Student: The target is an acyl carrier protein from Acidobacteriota: MDNSPIADKIIEIFAKFKNADASTITRETTFEDLGFDSLDGLNLIFEIEEEFDISVPDDKAQEMRSVGEVIDGVIQLLAEKGHKE

The starting minibinder is: SPLAENAISDAELREFERQLRKYPDIAARVEPLLMRYVRQIKKREPGASLEDVIRSGLKLIRPFADELFPKANQ

Predicted structure:
């Protein structure tokens, strides 16, 4: 099963940040490809935390550098949240 | 509290504030990030001390902001 709704929402968030066309964003797209600096990356992580009501550990936030890493991380954190509940 | 244990120290805070005063364009980007962090943490932990929440947010944000300061001011 793919996680298209989660991935689609995350891609929309990336596209909104830089006014990029969402259709050009793939899992392989990096923060650097989009022209994100470190504060842009953190701001995006915070927006994702709010959107999905999750908490991204600080070390994970510091290590994520691509769209795919963000998608996979969010899916993992949501699964962990749902499992505890 | 985990927030207090991850809080920016007084010495770190003074240095970070000094850097932010020198680079107001970076400071203008840090402020809304801090506000966003504070709002989210107070939602999850309404009884948390505002000072502890602010200091933990600054501790988190500082290394990301440090990548943007000119190297000569490190």
């Amino acid at each position: 099963m793919d996680n298209s709704p989660i991935a689609d929402k995350i891609i929309e968030i990336f596209a909104k940040f830089k006014n990029a066309d969402a259709s050009t964003i793939t899992r392989e797209t990096t923060f650097e490809d989009l022209g994100f600096d470190s504060l842009d990356g953190l701001n995006l992580i915070f927006e994702i935390e709010e959107e999905f009501d999750i908490s991204v550990p600080d070390d994970k936030a510091q290590e994520m550098r691509s769209v795919g890493e963000v998608i996979d991380g969010v899916i993992q954190l949501l699964a962990e949240k749902g499992h505890k509940e | 509290s985990p927030l207090a244990e991850n809080a920016i120290s007084d010495a770190e805070l003074r240095e970070f504030e000094r850097q932010l005063r020198k680079y107001p364009d970076i400071a203008a980007r840090v402020e809304p990030l801090l506000m966003r962090y504070v709002r989210q943490i107070k939602k999850r932990e309404p009884g948390a001390s505002l000072e502890d929440v602010i200091r933990s947010g600054l501790k988190l944000i500082r290394p990301f902001a440090d990548e943007l300061f000119p190297k000569a001011n490190q």

Tutor: All structures and outcomes here are computed predictions, with no binding measurements behind them.

Student: What happens with Q40R/L68E?

Tutor: The modelled interface improves, and this becomes the working design. On binder helix 2, Q40 rests against the target's E50, whereas arginine forms a salt bridge with neighbouring E49. On helix 3, E68 keeps leucine's contacts with target D37 and L39 and adds a hydrogen bond to the S38 backbone. These gains seem to outweigh placing a negative charge near D37 and losing binder R39's salt bridge, though neither change can be credited alone.

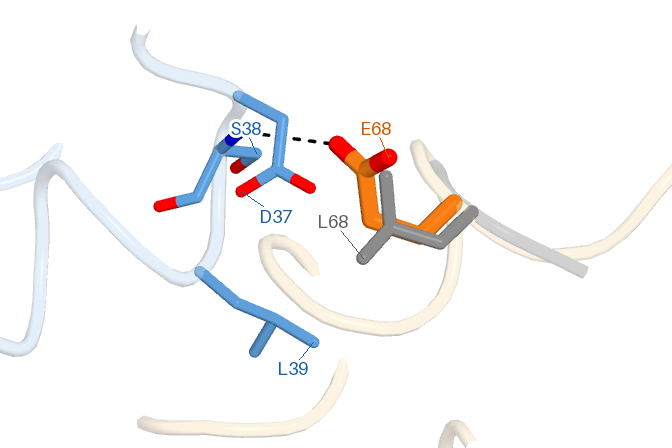
L68E, with the old side chain in gray, the new one in orange and target D37, S38 and L39 in blue. Here and below, any dashes link polar atoms that lie close in one sampled model; a bond that most other predictions lack is treated as absent in the text.

Student: How does I26V/E68I compare with that?

Tutor: The modelled interface deteriorates, so both changes are dropped. Position 26 on helix 2 only grazes target L39 with either side chain. Isoleucine at 68 still touches target D37 and L39 but cannot hydrogen bond to S38. That bond may be worth more than relief from the nearby like charge.

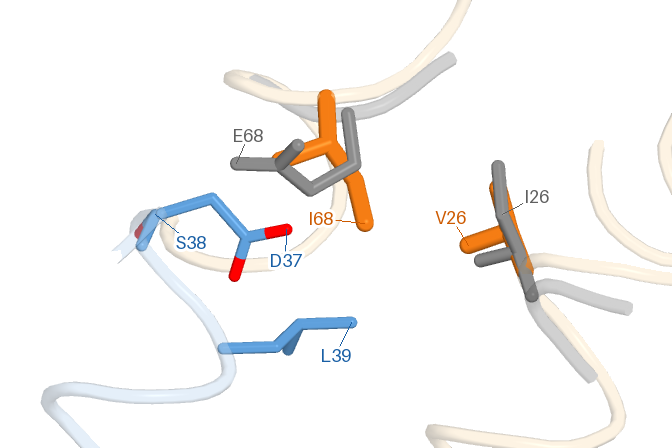
E68I and I26V, shown with target D37, S38 and L39.

Student: And L33T/E67L?

Tutor: This design's modelled interface deteriorates. L33 on helix 2 lies against target L39, L42, N43 and F46. The smaller, polar threonine loses L39 and hydrogen bonds to N43, while binder R36 loses its own bond to that residue. On helix 3, leucine gives up E67's hydrogen bond to target S38 and salt bridge to target R65. Either change could be responsible.

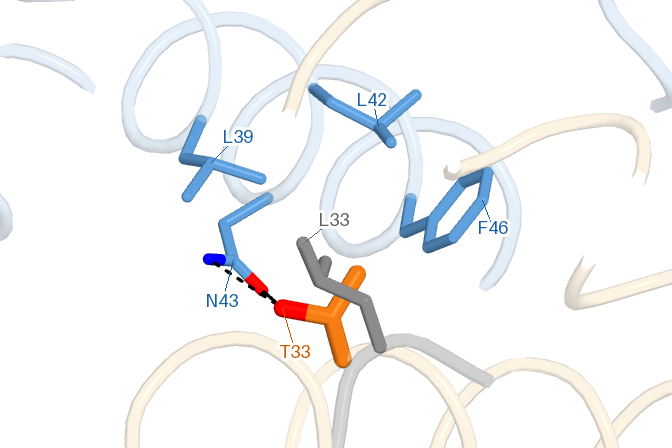
L33T beside target L39, L42, N43 and F46.

Student: What about replacing two prolines, with P32A/P63S?

Tutor: The modelled interface improves, and both changes join the working design. On helix 3, P63 hardly reaches target Q62, but serine hydrogen bonds to it. Binder L60 also gains contact with target L42, and binder A65 with target L39. Position 32 on helix 2 has no lasting target contact either way. Proline tends to disrupt helices, so removing it might help at either site.

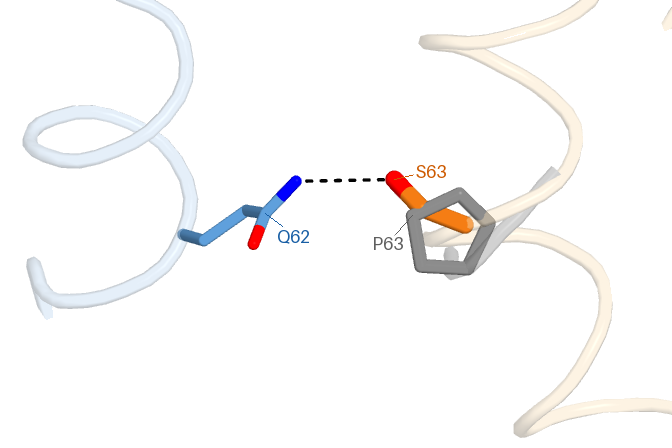
P63S next to target Q62.

Student: What does R29L/L33K do?

Tutor: It makes the modelled interface deteriorate sharply, and the binder sits differently. R29 on helix 2 forms salt bridges with target D37 and D40 and leans on L39, while leucine finds no consistent partner. Lysine at 33 keeps target F46 and pairs with E50, but leaves L39, L42 and N43. Removing a charge from an acidic patch while adding one to a hydrophobic patch probably undermines the original arrangement.

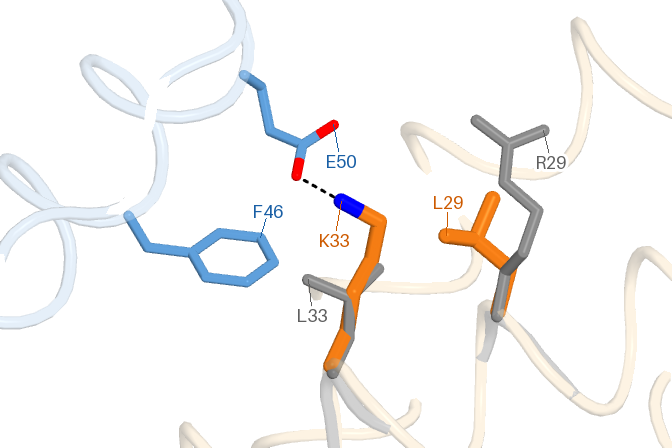
L33K and R29L with target F46 and E50, the old binder overlaid on the new pose.

Student: How does R44K/P70A fare?

Tutor: The modelled interface improves, so the working design takes both changes. Lysine at 44 on helix 2 hydrogen bonds to target S55 just as arginine does. Position 70 on helix 3 makes no persistent target contact before or after, and binder A65 loses touch with target L39. The contacts don't explain this gain.

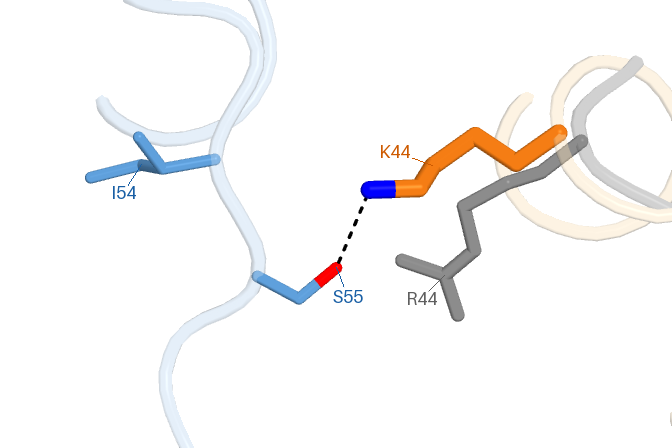
R44K alongside target I54 and S55.

Student: What comes of L60Y/E68N?

Tutor: A large deterioration in the modelled interface. At 60 on helix 3, tyrosine meets the same target residues as leucine: L42, F46 and D58. Asparagine at 68 hydrogen bonds to target D37 instead of S38. The backbone of binder F64 also loses its bond to S38, although binder E67 gains one. The bulkier ring may shift the helix, or the lost bonds may matter more.

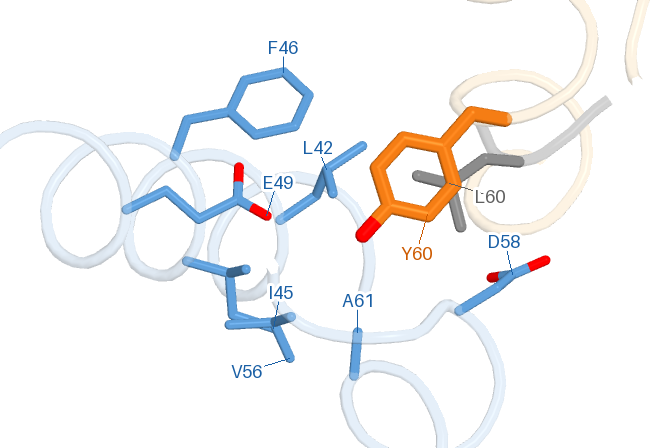
L60Y among target L42, I45, F46, E49, V56, D58 and A61.

Student: Suppose the changes are R29I/I61M.

Tutor: Then the modelled interface deteriorates badly. Isoleucine at 29 still touches target L39 but has no charge to pair with D37 and D40. On helix 3, methionine at 61 contacts target F46 in place of L42, and binder L33 loses L42 as well. The missing salt bridges are a likely cause, with looser hydrophobic packing possibly contributing.

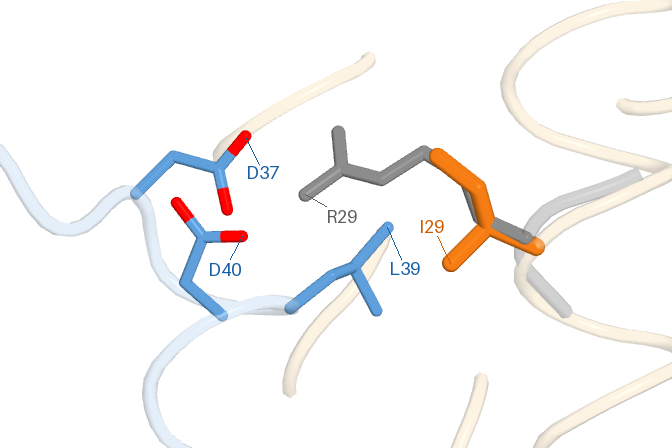
R29I near target D37, L39 and D40.

Student: And with R29M/L33Y?

Tutor: The modelled interface deteriorates severely. The binder cannot be placed reliably, so there are no new contacts to interpret. Methionine lacks the charge behind R29's salt bridges, and tyrosine may be too large for L33's place against target L42 and F46, but that is inference from chemistry.

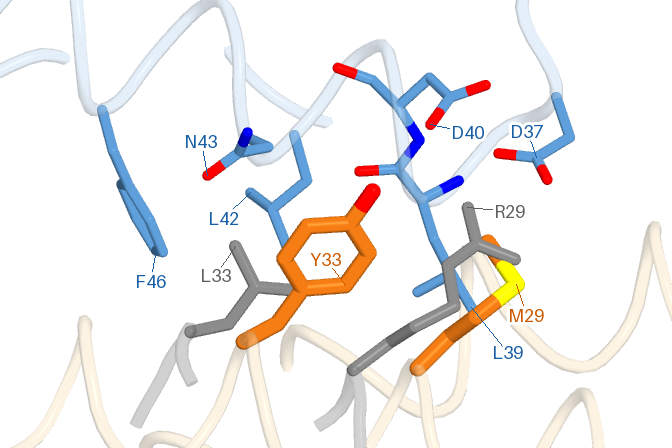
L33Y and R29M, shown with target D37, L39, D40, L42, N43 and F46.

Student: Where does L33M/L60I lead?

Tutor: To a deterioration in the modelled interface. Methionine at 33 keeps leucine's partners, but isoleucine at 60 holds only target L42, losing F46 and D58. Binder R36 also slips off F46, and binder K44 loses its bond to target S55. Isoleucine branches closer to the backbone than leucine, so shape may matter as well as hydrophobicity, though the methionine could share the blame.

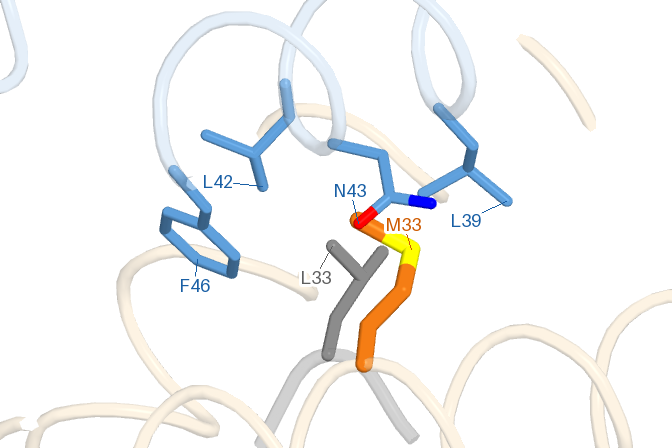
L33M with target L39, L42, N43 and F46.

Student: What is the effect of R40N/F64E?

Tutor: The modelled interface deteriorates greatly. In the working design, R40 now forms a salt bridge with target D53 and hydrogen bonds to the backbone of E49 and I54. The shorter asparagine merely brushes E49. On helix 3, F64 lies against target S38, L42, A61 and Q62, and glutamate loses the last two. It also brings a negative charge beside hydrophobic L42, which is probably costly.

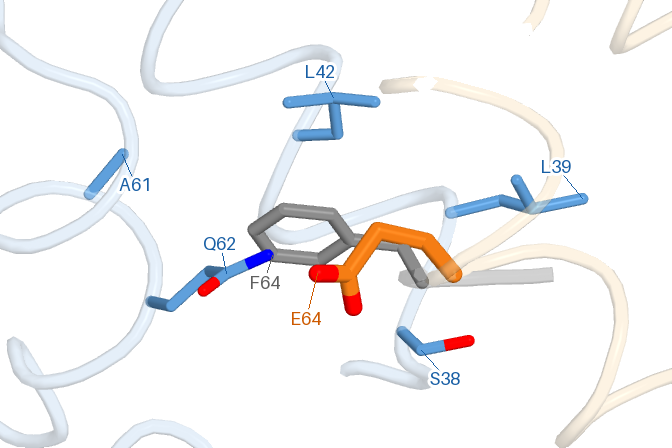
F64E beside target S38, L39, L42, A61 and Q62.

Student: How about R29L/L60R?

Tutor: Here the modelled interface deteriorates steeply. Arginine at 60 gains salt bridges with target E49 and D58 and a hydrogen bond to the V56 backbone, but gives up L42. Leucine at 29 keeps only target L39. The new charge pairs apparently cannot make up for losing those with target D37 and D40 together with some hydrophobic contact.

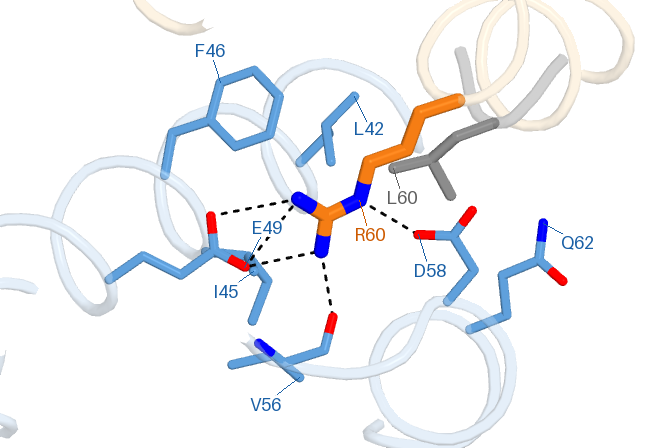
L60R among target L42, I45, F46, E49, V56, D58 and Q62.

Student: What do the predictions say about R36Y/E68M?

Tutor: They show the modelled interface deteriorating by a wide margin. R36 on helix 2 hydrogen bonds to target N43, lies against F46 and forms salt bridges with E47 and E50. Tyrosine retains only F46. Methionine at 68 stays against target D37 and L39 without bonding to S38, and binder K44 loses target S55. Packing alone seems a poor substitute for these polar links.

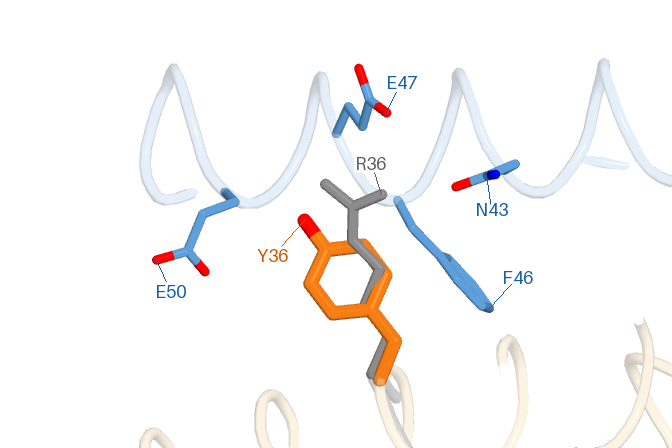
R36Y with target N43, F46, E47 and E50.

Student: And R29V/F64K?

Tutor: The modelled interface deteriorates heavily. Valine at 29 touches target L39 but forfeits both salt bridges. Lysine at 64 hydrogen bonds to the backbone of target Q62, yet loses the contact with A61 and the backbone bond to S38. It also lands near the target's R65, so a positive charge may meet repulsion even on this acidic protein.

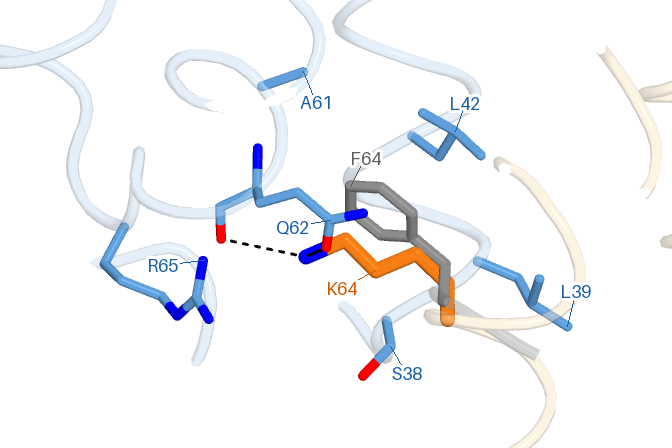
F64K near target S38, L39, L42, A61, Q62 and R65.

Student: How does E67V/K71E turn out?

Tutor: The modelled interface is essentially unchanged, and the working design stays as it is. Both positions are on helix 3. Valine at 67 rests on target S38 as glutamate does. K71 only skims target D37, and glutamate there has no regular partner. Binder E68 trades one hydrogen bond to S38 for packing. Neither changed side chain appears essential.

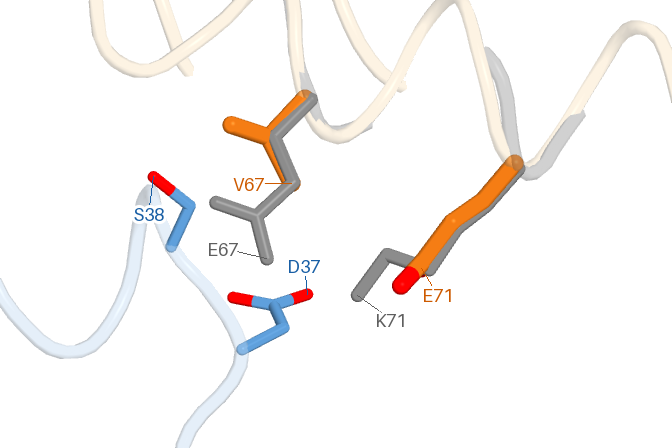
E67V and K71E, shown with target D37 and S38.

Student: What happens with L60H/S63T?

Tutor: The modelled interface deteriorates, so neither change is kept. Histidine at 60 hydrogen bonds to target D58 but loses leucine's contacts with L42 and F46. Threonine at 63 touches target Q62 without serine's hydrogen bond. The new polar link seems too little to offset those losses.

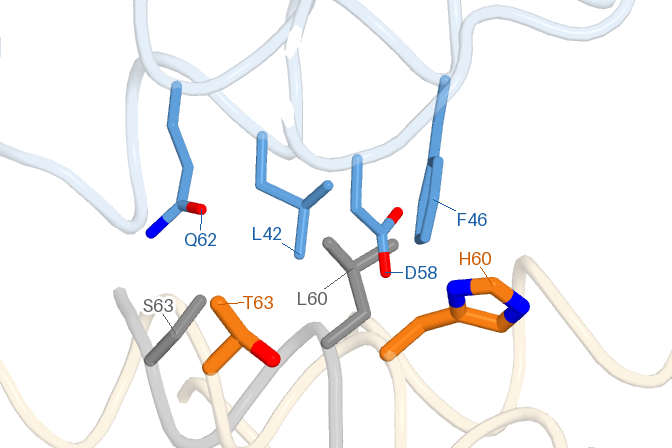
L60H and S63T with target L42, F46, D58 and Q62.

Student: Which design is best overall?

Tutor: The one carrying P32A/Q40R/R44K/P63S/L68E/P70A. Its modelled interface improves greatly on the starting one and is predicted with confidence. Its sequence is: SPLAENAISDAELREFERQLRKYPDIAARVEALLMRYVRRIKKKEPGASLEDVIRSGLKLIRSFADEEFAKANQ

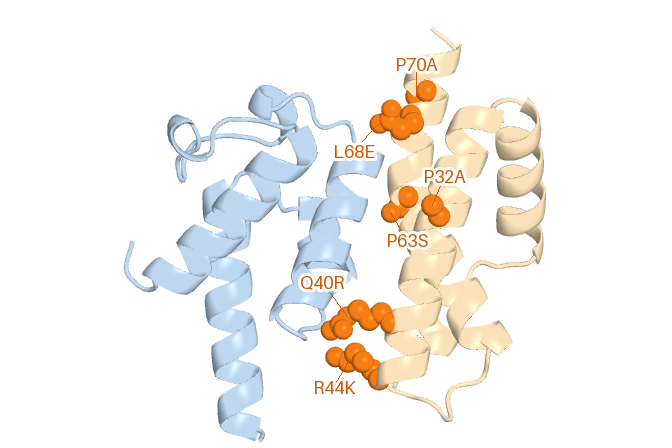
The whole final complex, with the target in pale blue, the binder in pale orange and side chains that differ from the start as orange spheres.

Student: So what does this target want from a binder?

Tutor: The predictions favor a hydrophobic centre bordered by positive charges, although the changes come in pairs, so individual roles are inferred. Binder L33, Y37, L60, I61 and F64 together cover target L39, L42 and F46. Leucine is favored at 33 and 60, and phenylalanine at 64.

Around that centre, the favored side chains are long and basic. Binder R29 pairs with target D37 and D40, binder R36 with target E47 and E50, binder R39 with target E50, and binder R40 with target D53. Hydrogen bonds complete the edge, from binder K44, S63 and E68 to target S55, Q62 and S38 respectively. Binder positions 67 and 71 look more tolerant.

The predictions argue against hydrophobic replacements for binder R29, since the modelled interface deteriorates sharply in every design containing one. They also disfavor giving up arginine at 36 or 40, putting polar or charged side chains at 33, 60 or 64, and choosing a residue at 68 that loses the hydrogen bonding to target S38.